# Fitting a minibinder to the sheet and strand edge of GldH

A site that combines an open β-strand edge with a partly hydrophobic sheet face poses a double problem: backbone groups need hydrogen-bond partners in register, while nonpolar side chains need covering without stranding the charges around them. Here that site belonged to the gliding motility lipoprotein GldH from Candidatus Peregrinibacteria, and its partner was a 67-residue minibinder.

Target: MRKLLPVLLMVSGILLSACGKEPEEFPAGTTREDWTEQIDIAMPDGKEITDRVHGKELWFAIAPIYAVSEEPANGVTQAHFFEDGTYLHNLKVNVTRNEESFFYEGWVAKSGDPSEWVSLGHLSSHFGDARHGVQFREKQALRGYLQVKVTRERDDGDPLPGLLLAEGTLKVTERP

Starting binder: MEKYEYEFEFKSDGNVEIAIEVALELIEILAEYRALFDPGKEYEYTAIIKYDSEKKAFDITIYEEEL

This is the structural model for those sequences.
């Protein structure tokens, strides 16, 4: 009696071995050695957008944002520069919500000297969760500012950058 | 037929789910950009996500191909 039931479970295990092709499944939370995956997307949503207030786009850049401290952070950022001289930067970062006396600030930089960083502004937690963002728009030439930084600032009036939490490097695409 | 390639480095302790989420968000940005500035054109996206355990970073390559 008892032997027959375990044998049936073993047969099911054999059928699972035929699923050796399961490498296409993503191992959640894995911190293994080298790993590779491919994702194909035929068509994300989004068709035509007609609003072109600033004229032709001259260049565009995007990057992932990643943590550089022990605090978790991840996100994406994008920059656009237009014929009319407008620079537009949209920074989105998932970071833990701050205590009330702190805020997150975004920056773009050409160098590691924090006194030369240009502020994108304070990040807002629009949804009241970890999702933070800022949109920066100015008539300003910032082409060489490819480093993006996210800091945590104390609300004490000090204009210099605070604790660096996350960063990324913009990859620029020229447009004809 | 236009074809574009984007390469990114994403420093990480190897969290695959976050790397996939970031790659999908990058694709979404690229697709929104194309819809805005190349109206009437459709694109296919492929993301190749590789973890390099020596660098402790994901290499994310995104191919964008006009249909």
């Amino acid at each position: 009696m008892r032997k027959l039931l375990p044998v049936l479970l073993m047969v099911s295990g054999i059928l699972l071995s035929a699923c050796g092709k399961e490498p296409e499944e993503f191992p959640a939370g894995t911190t293994r050695e080298d790993w590779t995956e491919q994702i194909d997307i035929a068509m994300p949503d989004g068709k035509e957008i007609t609003d072109r207030v600033h004229g032709k786009e001259l260049w565009f850049a995007i990057a992932p944002i990643y943590a550089v401290s022990e605090e978790p952070a991840n996100g994406v950022t994008q920059a656009h520069f237009f014929e009319d001289g407008t620079y537009l930067h949209n920074l989105k970062v998932n970071v833990t919500r701050n205590e009330e006396s702190f805020f997150y600030e975004g920056w773009v930089a050409k160098s590691g000297d924090p006194s030369e960083w240009v502020s994108l502004g304070h990040l807002s937690s629009h949804f009241g969760d970890a999702r933070h963002g800022v949109q920066f728009r100015e008539k300003q030439a910032l082409r060489g500012y490819l480093q993006v930084k996210v800091t945590r600032e104390r609300d004490d009036g000090d204009p210099l950058p605070g604790l660096l939490l996350a960063e990324g490097t913009l990859k620029v695409t020229e447009r004809p | 037929m236009e074809k574009y390639e984007y390469e990114f480095e994403f420093k990480s302790d190897g969290n695959v789910e976050i790397a996939i989420e970031v790659a999908l968000e990058l694709i979404e940005i690229l697709a929104e950009y194309r819809a805005l500035f190349d109206p009437g054109k459709e694109y296919e996206y492929t993301a190749i996500i590789k973890y390099d355990s020596e660098k402790k970073a994901f290499d994310i390559t995104i191919y964008e191909e006009e249909l």

Every structure and every change in binding described here was predicted, and none was measured.

In the starting model, the binder's second strand paired with target residues Trp35 to Ile41. Its helix and first strand covered the target's Phe60, Ile62, Pro64 and Val76, and the far end of the helix reached a rim bearing the target's Glu57 and Arg175. Each step applied edits to the template, meaning the best design so far, and was judged against it.

## Around the target's Trp35 and Pro64

Step 1 made Phe58→His in the binder's third strand, where the phenyl ring rested against target Trp35. The design ranked worse and was set aside. Histidine still met Trp35, which also gained contacts from binder Gly14 and Ala19, but some packing disappeared elsewhere, including that of binder Leu26 on target Ile62. A smaller, more polar ring was probably a poorer cover for the indole.

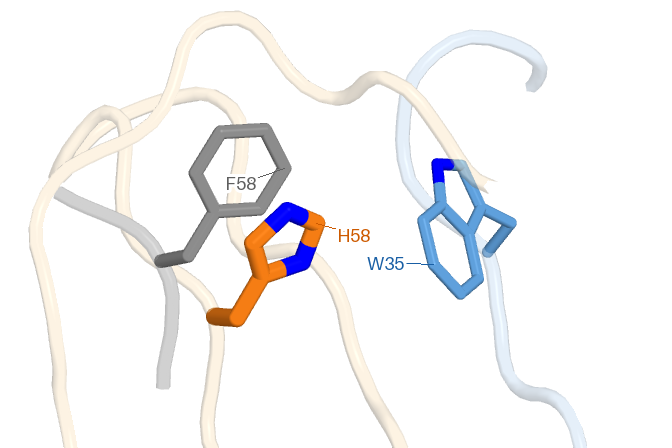
Phe58→His beside target Trp35, with the old side chain in gray, the new one in orange and the target in blue. The close-ups each come from a single predicted structure, whose polar contacts are dashed; the text counts only contacts that most of the models share.

Step 2 combined Phe10→Asp + Glu21→Ser + Leu26→Phe. Phe10, on the first strand, lay over the target's Pro64, Tyr66 and Asn74. In the helix, Glu21 grazed target Asn94, and Leu26 sat among target Ile62, Ala63, Pro64 and Val76. This variant underperformed severely in silico. It could not be placed reliably on the target, so there were no new contacts to read. A carboxylate on a nonpolar patch or a bulky ring in leucine's space could each have been costly, but their effects were not separated.

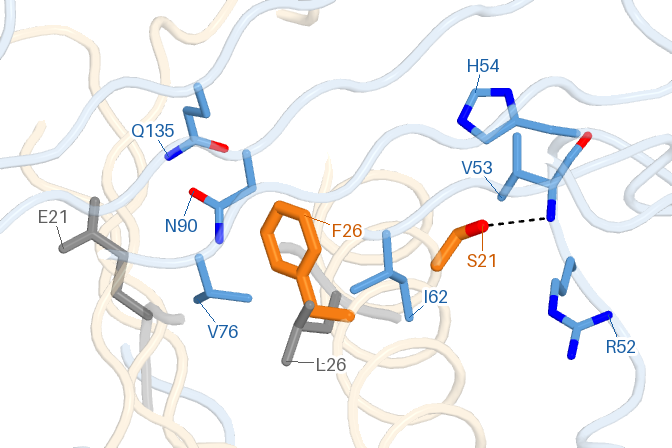
Leu26→Phe and Glu21→Ser, with target residues including Ile62, Val76 and Asn90.

## The helix end, the rim and the strand edge

In step 3, Ala35→Met lengthened a side chain near the end of the binder's helix, where a methyl group had touched target Lys47. It ranked worse than the template. Methionine lay against the target's Gly46 and Ile49 instead. Those contacts did not explain the loss, though confining a long, flexible chain against a loop may have cost more than it returned.

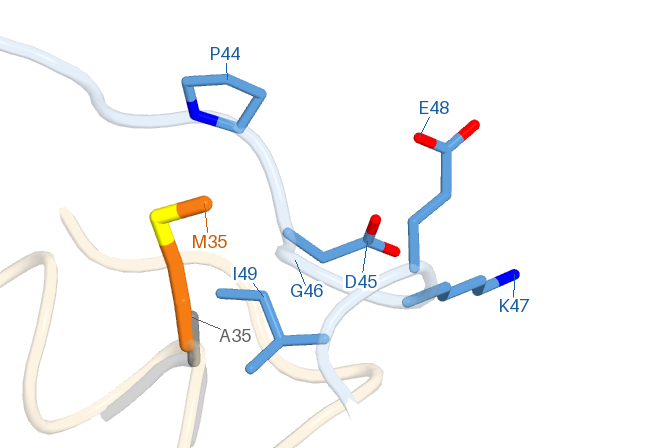
Ala35→Met beside the target segment from Pro44 to Ile49.

Step 4 brought Phe10→His + Tyr33→Leu + Ala35→Lys. Phe10 covered the patch around target Pro64, and Ala35 met target Lys47. Tyr33, in the helix, leaned on the target's Glu57, Phe60 and Arg175 and hydrogen-bonded to that arginine. The combination ranked far worse, and no dependable bound arrangement emerged. Plausible causes included a more polar ring at position 10, the missing tyrosine hydroxyl, and a new positive charge near target Lys47.

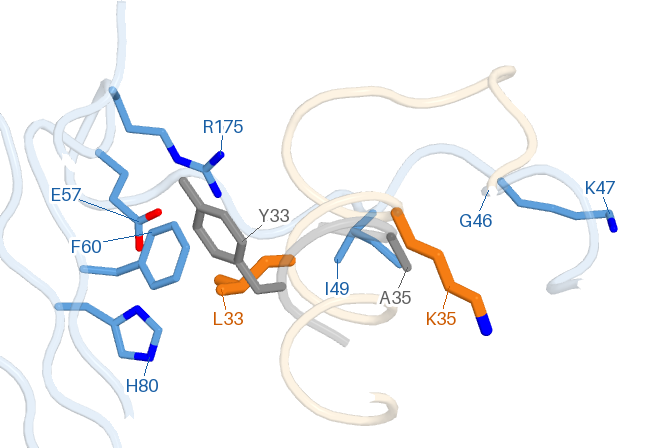
Tyr33→Leu and Ala35→Lys, with target residues including Lys47, Glu57, Phe60 and Arg175.

Step 5 introduced Glu21→Asn + Leu36→Tyr + Tyr51→Trp. Glu21 only brushed target Asn94, Leu36 at the helix end touched target Ile49, and Tyr51 on the second strand paired its backbone with that of target Trp35. The design outperformed the starting binder in silico and became the template, carrying all three edits forward.

Binder Asn21 had no lasting partner on the target. Tyr36 lay against target Arg52 and made a backbone hydrogen bond with it, while Trp51 kept the strand pairing and added packing against target Trp35. Binder Ile48 lost touch with target Gln38. The larger aromatics may have secured both ends of the interface, although no single edit could be given the credit.

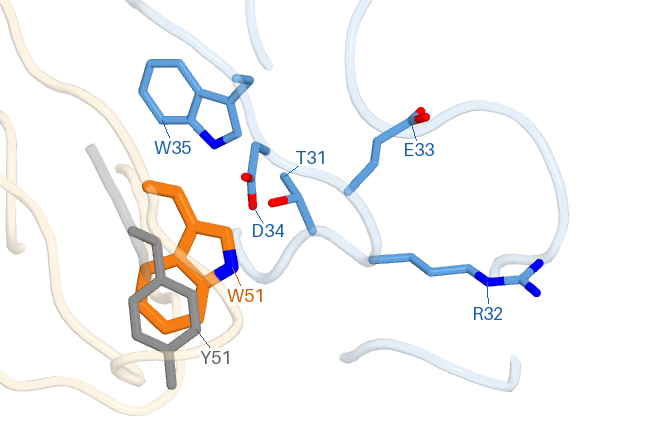
Tyr51→Trp beside target residues Thr31 to Trp35.

Step 6, Phe37→Trp, enlarged a ring at the helix end that touched target Glu57. The ranking was essentially unchanged, so phenylalanine stayed. The indole settled against the target's Arg175 and Pro176, apparently exchanging one rim contact for others of similar worth.

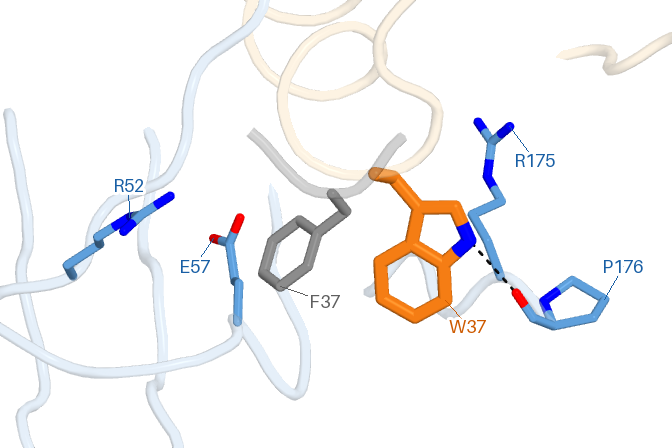
Phe37→Trp among target Arg52, Glu57, Arg175 and Pro176.

## The middle of the sheet face

Step 7 made Ile29→Asn in the helix, where isoleucine nestled against the target's Phe60, Val76 and Gln78. The result ranked far worse. Asparagine hydrogen-bonded to Gln78 and touched target Ile62 and Val76, but no longer reached Phe60. Stripping water from an amide in such nonpolar surroundings probably cost more than the hydrogen bond repaid.

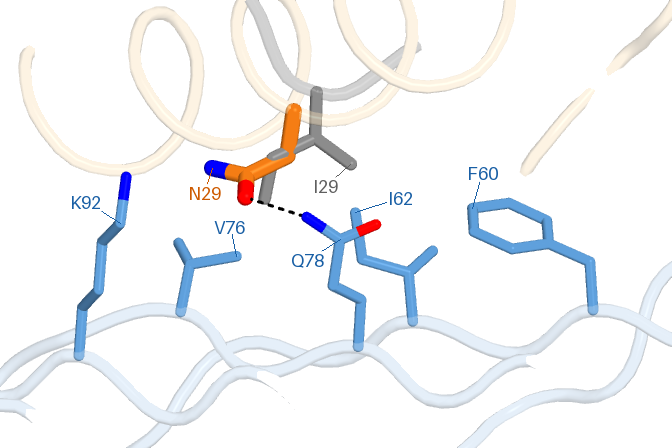
Ile29→Asn with target Phe60, Ile62, Val76, Gln78 and Lys92.

Step 8, Ile29→Gln, replaced the same isoleucine and its packing with a longer amide. It too underperformed in silico by a wide margin. Glutamine lay against target Ile62, Val76 and Gln78 and hydrogen-bonded to the last, again without contacting Phe60. Since extra length brought no rescue, polarity seemed a likelier problem than reach.

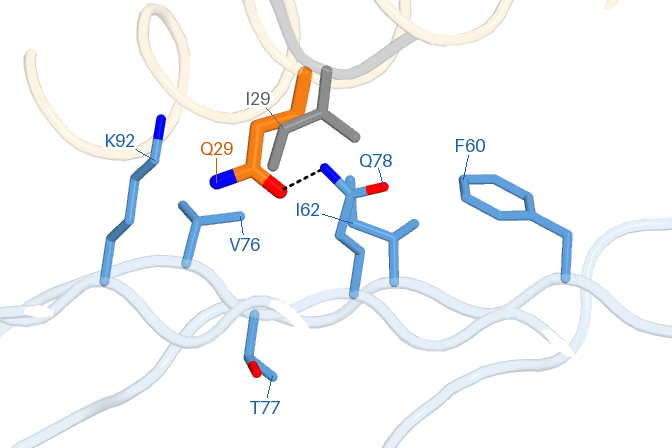
Ile29→Gln with target residues including Phe60, Ile62, Val76 and Gln78.

## Along the paired strands

Step 9 tried Ile49→Tyr on the binder's second strand. The isoleucine side chain met target Trp35, and its backbone paired with target Glu37. The variant ranked worse. The binder moved on the target, leaving tyrosine in only glancing contact with Glu37, and the backbone pairing of binder Tyr43 with target Met43 was lost at the other end of the strand. The large ring probably did not fit where a compact, branched side chain had sat.

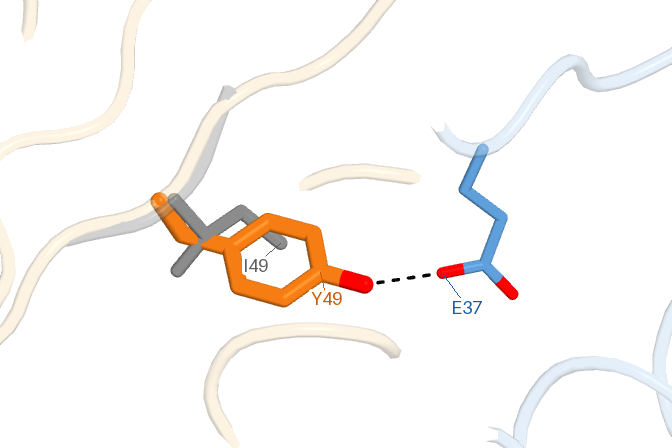
Ile49→Tyr near target Glu37, with the old binder laid onto the new pose.

Step 10 joined Glu25→Ile + Ala35→Leu + Tyr43→Val. In the template's helix, Glu25 touched target Val76 and Ala35 touched target Gly46, while Tyr43 paired with the backbone of target Met43. Together the edits ranked far worse. Ile25 kept the Val76 contact, and Leu35 gained packing and a backbone hydrogen bond with target Ile49. Val43, however, lost the pairing and merely skimmed target Ile41 and Met43.

Binder Glu44 also came close to the like-charged target Asp40, although binder Glu64 gained a salt bridge to target Arg175. A frayed strand pair may have outweighed the gains, and enlarging position 35, already unfavorable with methionine, may have contributed.

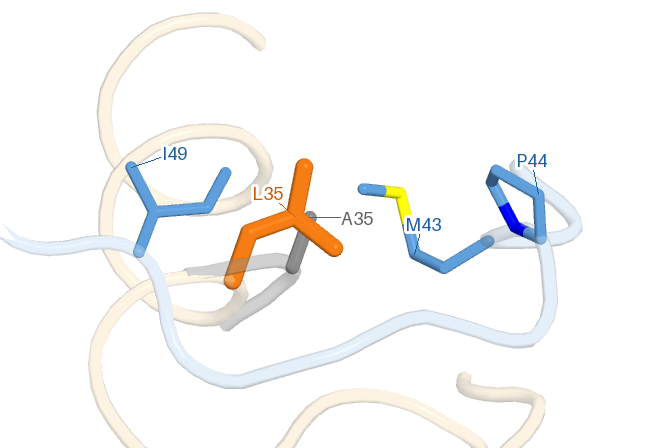
Ala35→Leu near target Met43, Pro44 and Ile49, with the old binder superposed on the new pose.

## The charged rim and the adjoining sheet

Step 11 was Tyr33→Arg. The tyrosine lay against the target's Glu57 and Phe60 and hydrogen-bonded to its Arg175. This design ranked better and took over as the template. Arginine kept the packing on Glu57 and Phe60, reached target Pro176 and formed a salt bridge with Glu57, while binder Ile29 picked up target Ile62. Arginine likely suited this boundary because its methylenes could cover the phenyl ring while its charged tip met the carboxylate.

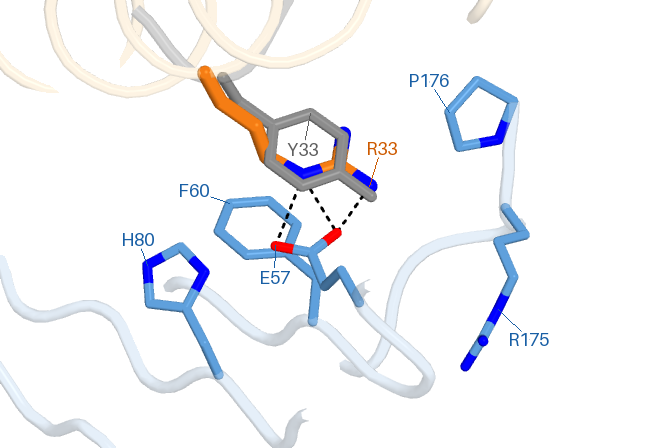
Tyr33→Arg with target Glu57, Phe60, His80, Arg175 and Pro176.

Step 12 combined Glu7→Asp + Val16→Leu + Ile29→Val. Glu7, on the first strand, made a backbone hydrogen bond with target Lys171. In the helix, Val16 touched target Trp35, and Ile29 spanned target Phe60, Ile62, Val76 and Gln78. The design ranked about level with the template, which was kept. Asp7 and Leu16 preserved the old contacts, whereas Val29 held only Ile62 and Gln78. Set beside the two amides, this suggested that nonpolar character mattered more at position 29 than exact size, though Leu16 could have masked a loss.

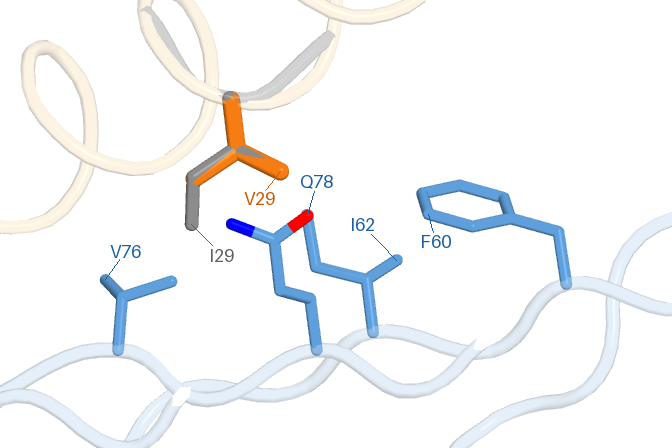
Ile29→Val over target Phe60, Ile62, Val76 and Gln78, with the old binder laid onto the new pose.

## The binder's first and second strands

Step 13 made Phe10→Arg + Lys11→Ser + Ala47→Val. Phe10 covered the target's Pro64, Tyr66 and Asn74, Lys11 lay along that same tyrosine, and Ala47 paired with the backbone of target Ile39. The variant underperformed in silico. The binder shifted, with Arg10 retaining only Tyr66, Ser11 scarcely reaching it, and Val47 making no persistent target contact. Binder Arg33 also stopped packing against target Glu57. Either the missing ring or crowding at the paired strand could have been responsible.

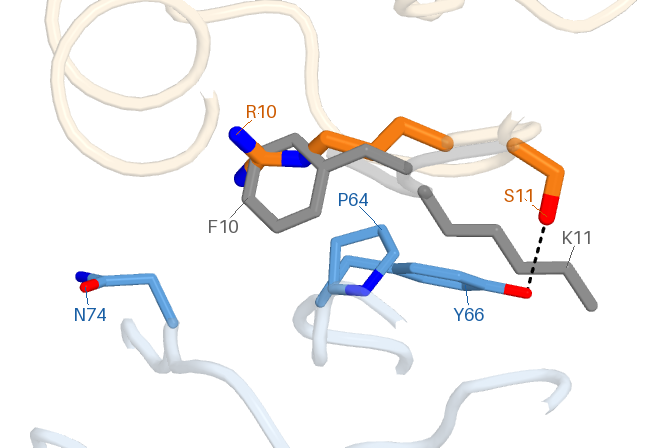
Phe10→Arg and Lys11→Ser near target Pro64, Tyr66 and Asn74, with the old binder superposed on the new pose.

Step 14 took Glu7→Asp alone, at the backbone hydrogen bond with target Lys171. It neither outperformed nor underperformed the template in silico and was not kept. The bond survived a shift in the binder's placement, as might be expected of an interaction that did not depend on side-chain length.

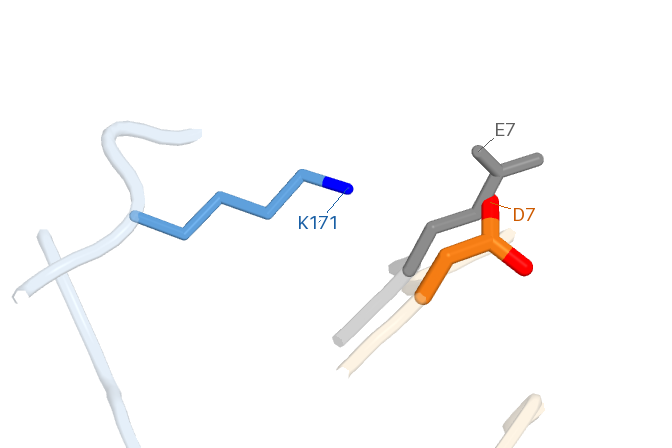
Glu7→Asp beside target Lys171.

In step 15, Thr46→His replaced a second-strand residue that touched target Gln38 and hydrogen-bonded to target Asp40. The ranking hardly moved, and threonine remained. Histidine also hydrogen-bonded to Asp40 and packed there instead of on Gln38, so one polar side chain seemed to stand in for the other.

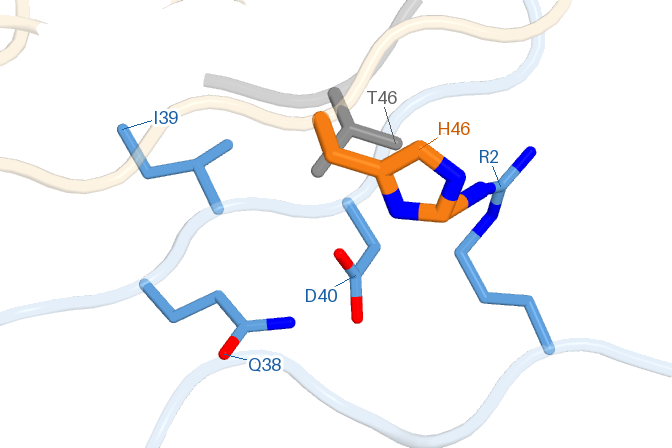
Thr46→His with target Arg2, Gln38, Ile39 and Asp40.

Step 16, Tyr6→Phe, removed the hydroxyl from a first-strand ring resting on target Thr173. The two designs ranked about the same, leaving the template in place. Phenylalanine kept that contact, suggesting that the hydroxyl mattered little. The binder did shift, its Trp51 gaining target Phe26 and its Tyr36 losing packing on target Arg52, with no evident net effect.

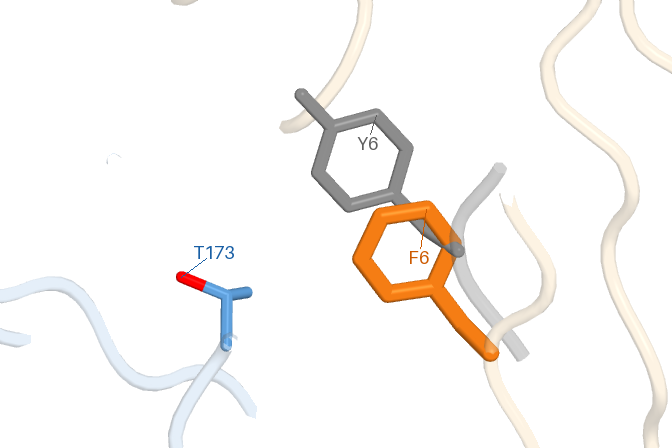
Tyr6→Phe against target Thr173.

## The whole interface

The best design was the template from step 11, carrying Glu21→Asn + Tyr33→Arg + Leu36→Tyr + Tyr51→Trp. It ranked far better than the starting binder, and its interface was predicted with confidence.

Final binder: MEKYEYEFEFKSDGNVEIAINVALELIEILAERRAYFDPGKEYEYTAIIKWDSEKKAFDITIYEEEL

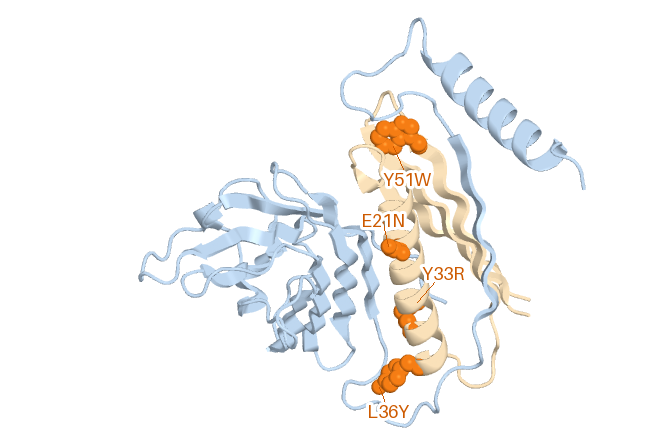
The final complex, with the target in pale blue, the binder in pale orange and the side chains that differ from the start as orange spheres.

The predictions favored a binder whose Tyr45, Ala47, Ile49 and Trp51 paired with the backbone of target Ile41, Ile39, Glu37 and Trp35, respectively. Beside that pairing, binder Phe8, Phe10, Leu26, Ile29 and Leu30 formed a nonpolar cover for the sheet. Around target Trp35, the models preferred phenylalanine to histidine at binder position 58, and at the rim they preferred arginine at position 33, facing target Glu57. Tyrosine at 36 and tryptophan at 51 were favored as a set with asparagine at 21. Binder positions 6, 7, 37 and 46 tolerated replacements of broadly similar chemistry.

The predictions disfavored amides at binder position 29, even when they added a hydrogen bond, as well as a bulky ring at 49 and a longer side chain at 35. Every design with a polar or charged replacement for Phe10 also ranked worse, though always with other edits present. Overall, the models favored intact strand pairing, nonpolar side chains over the middle of the sheet and complementary charge at its rim.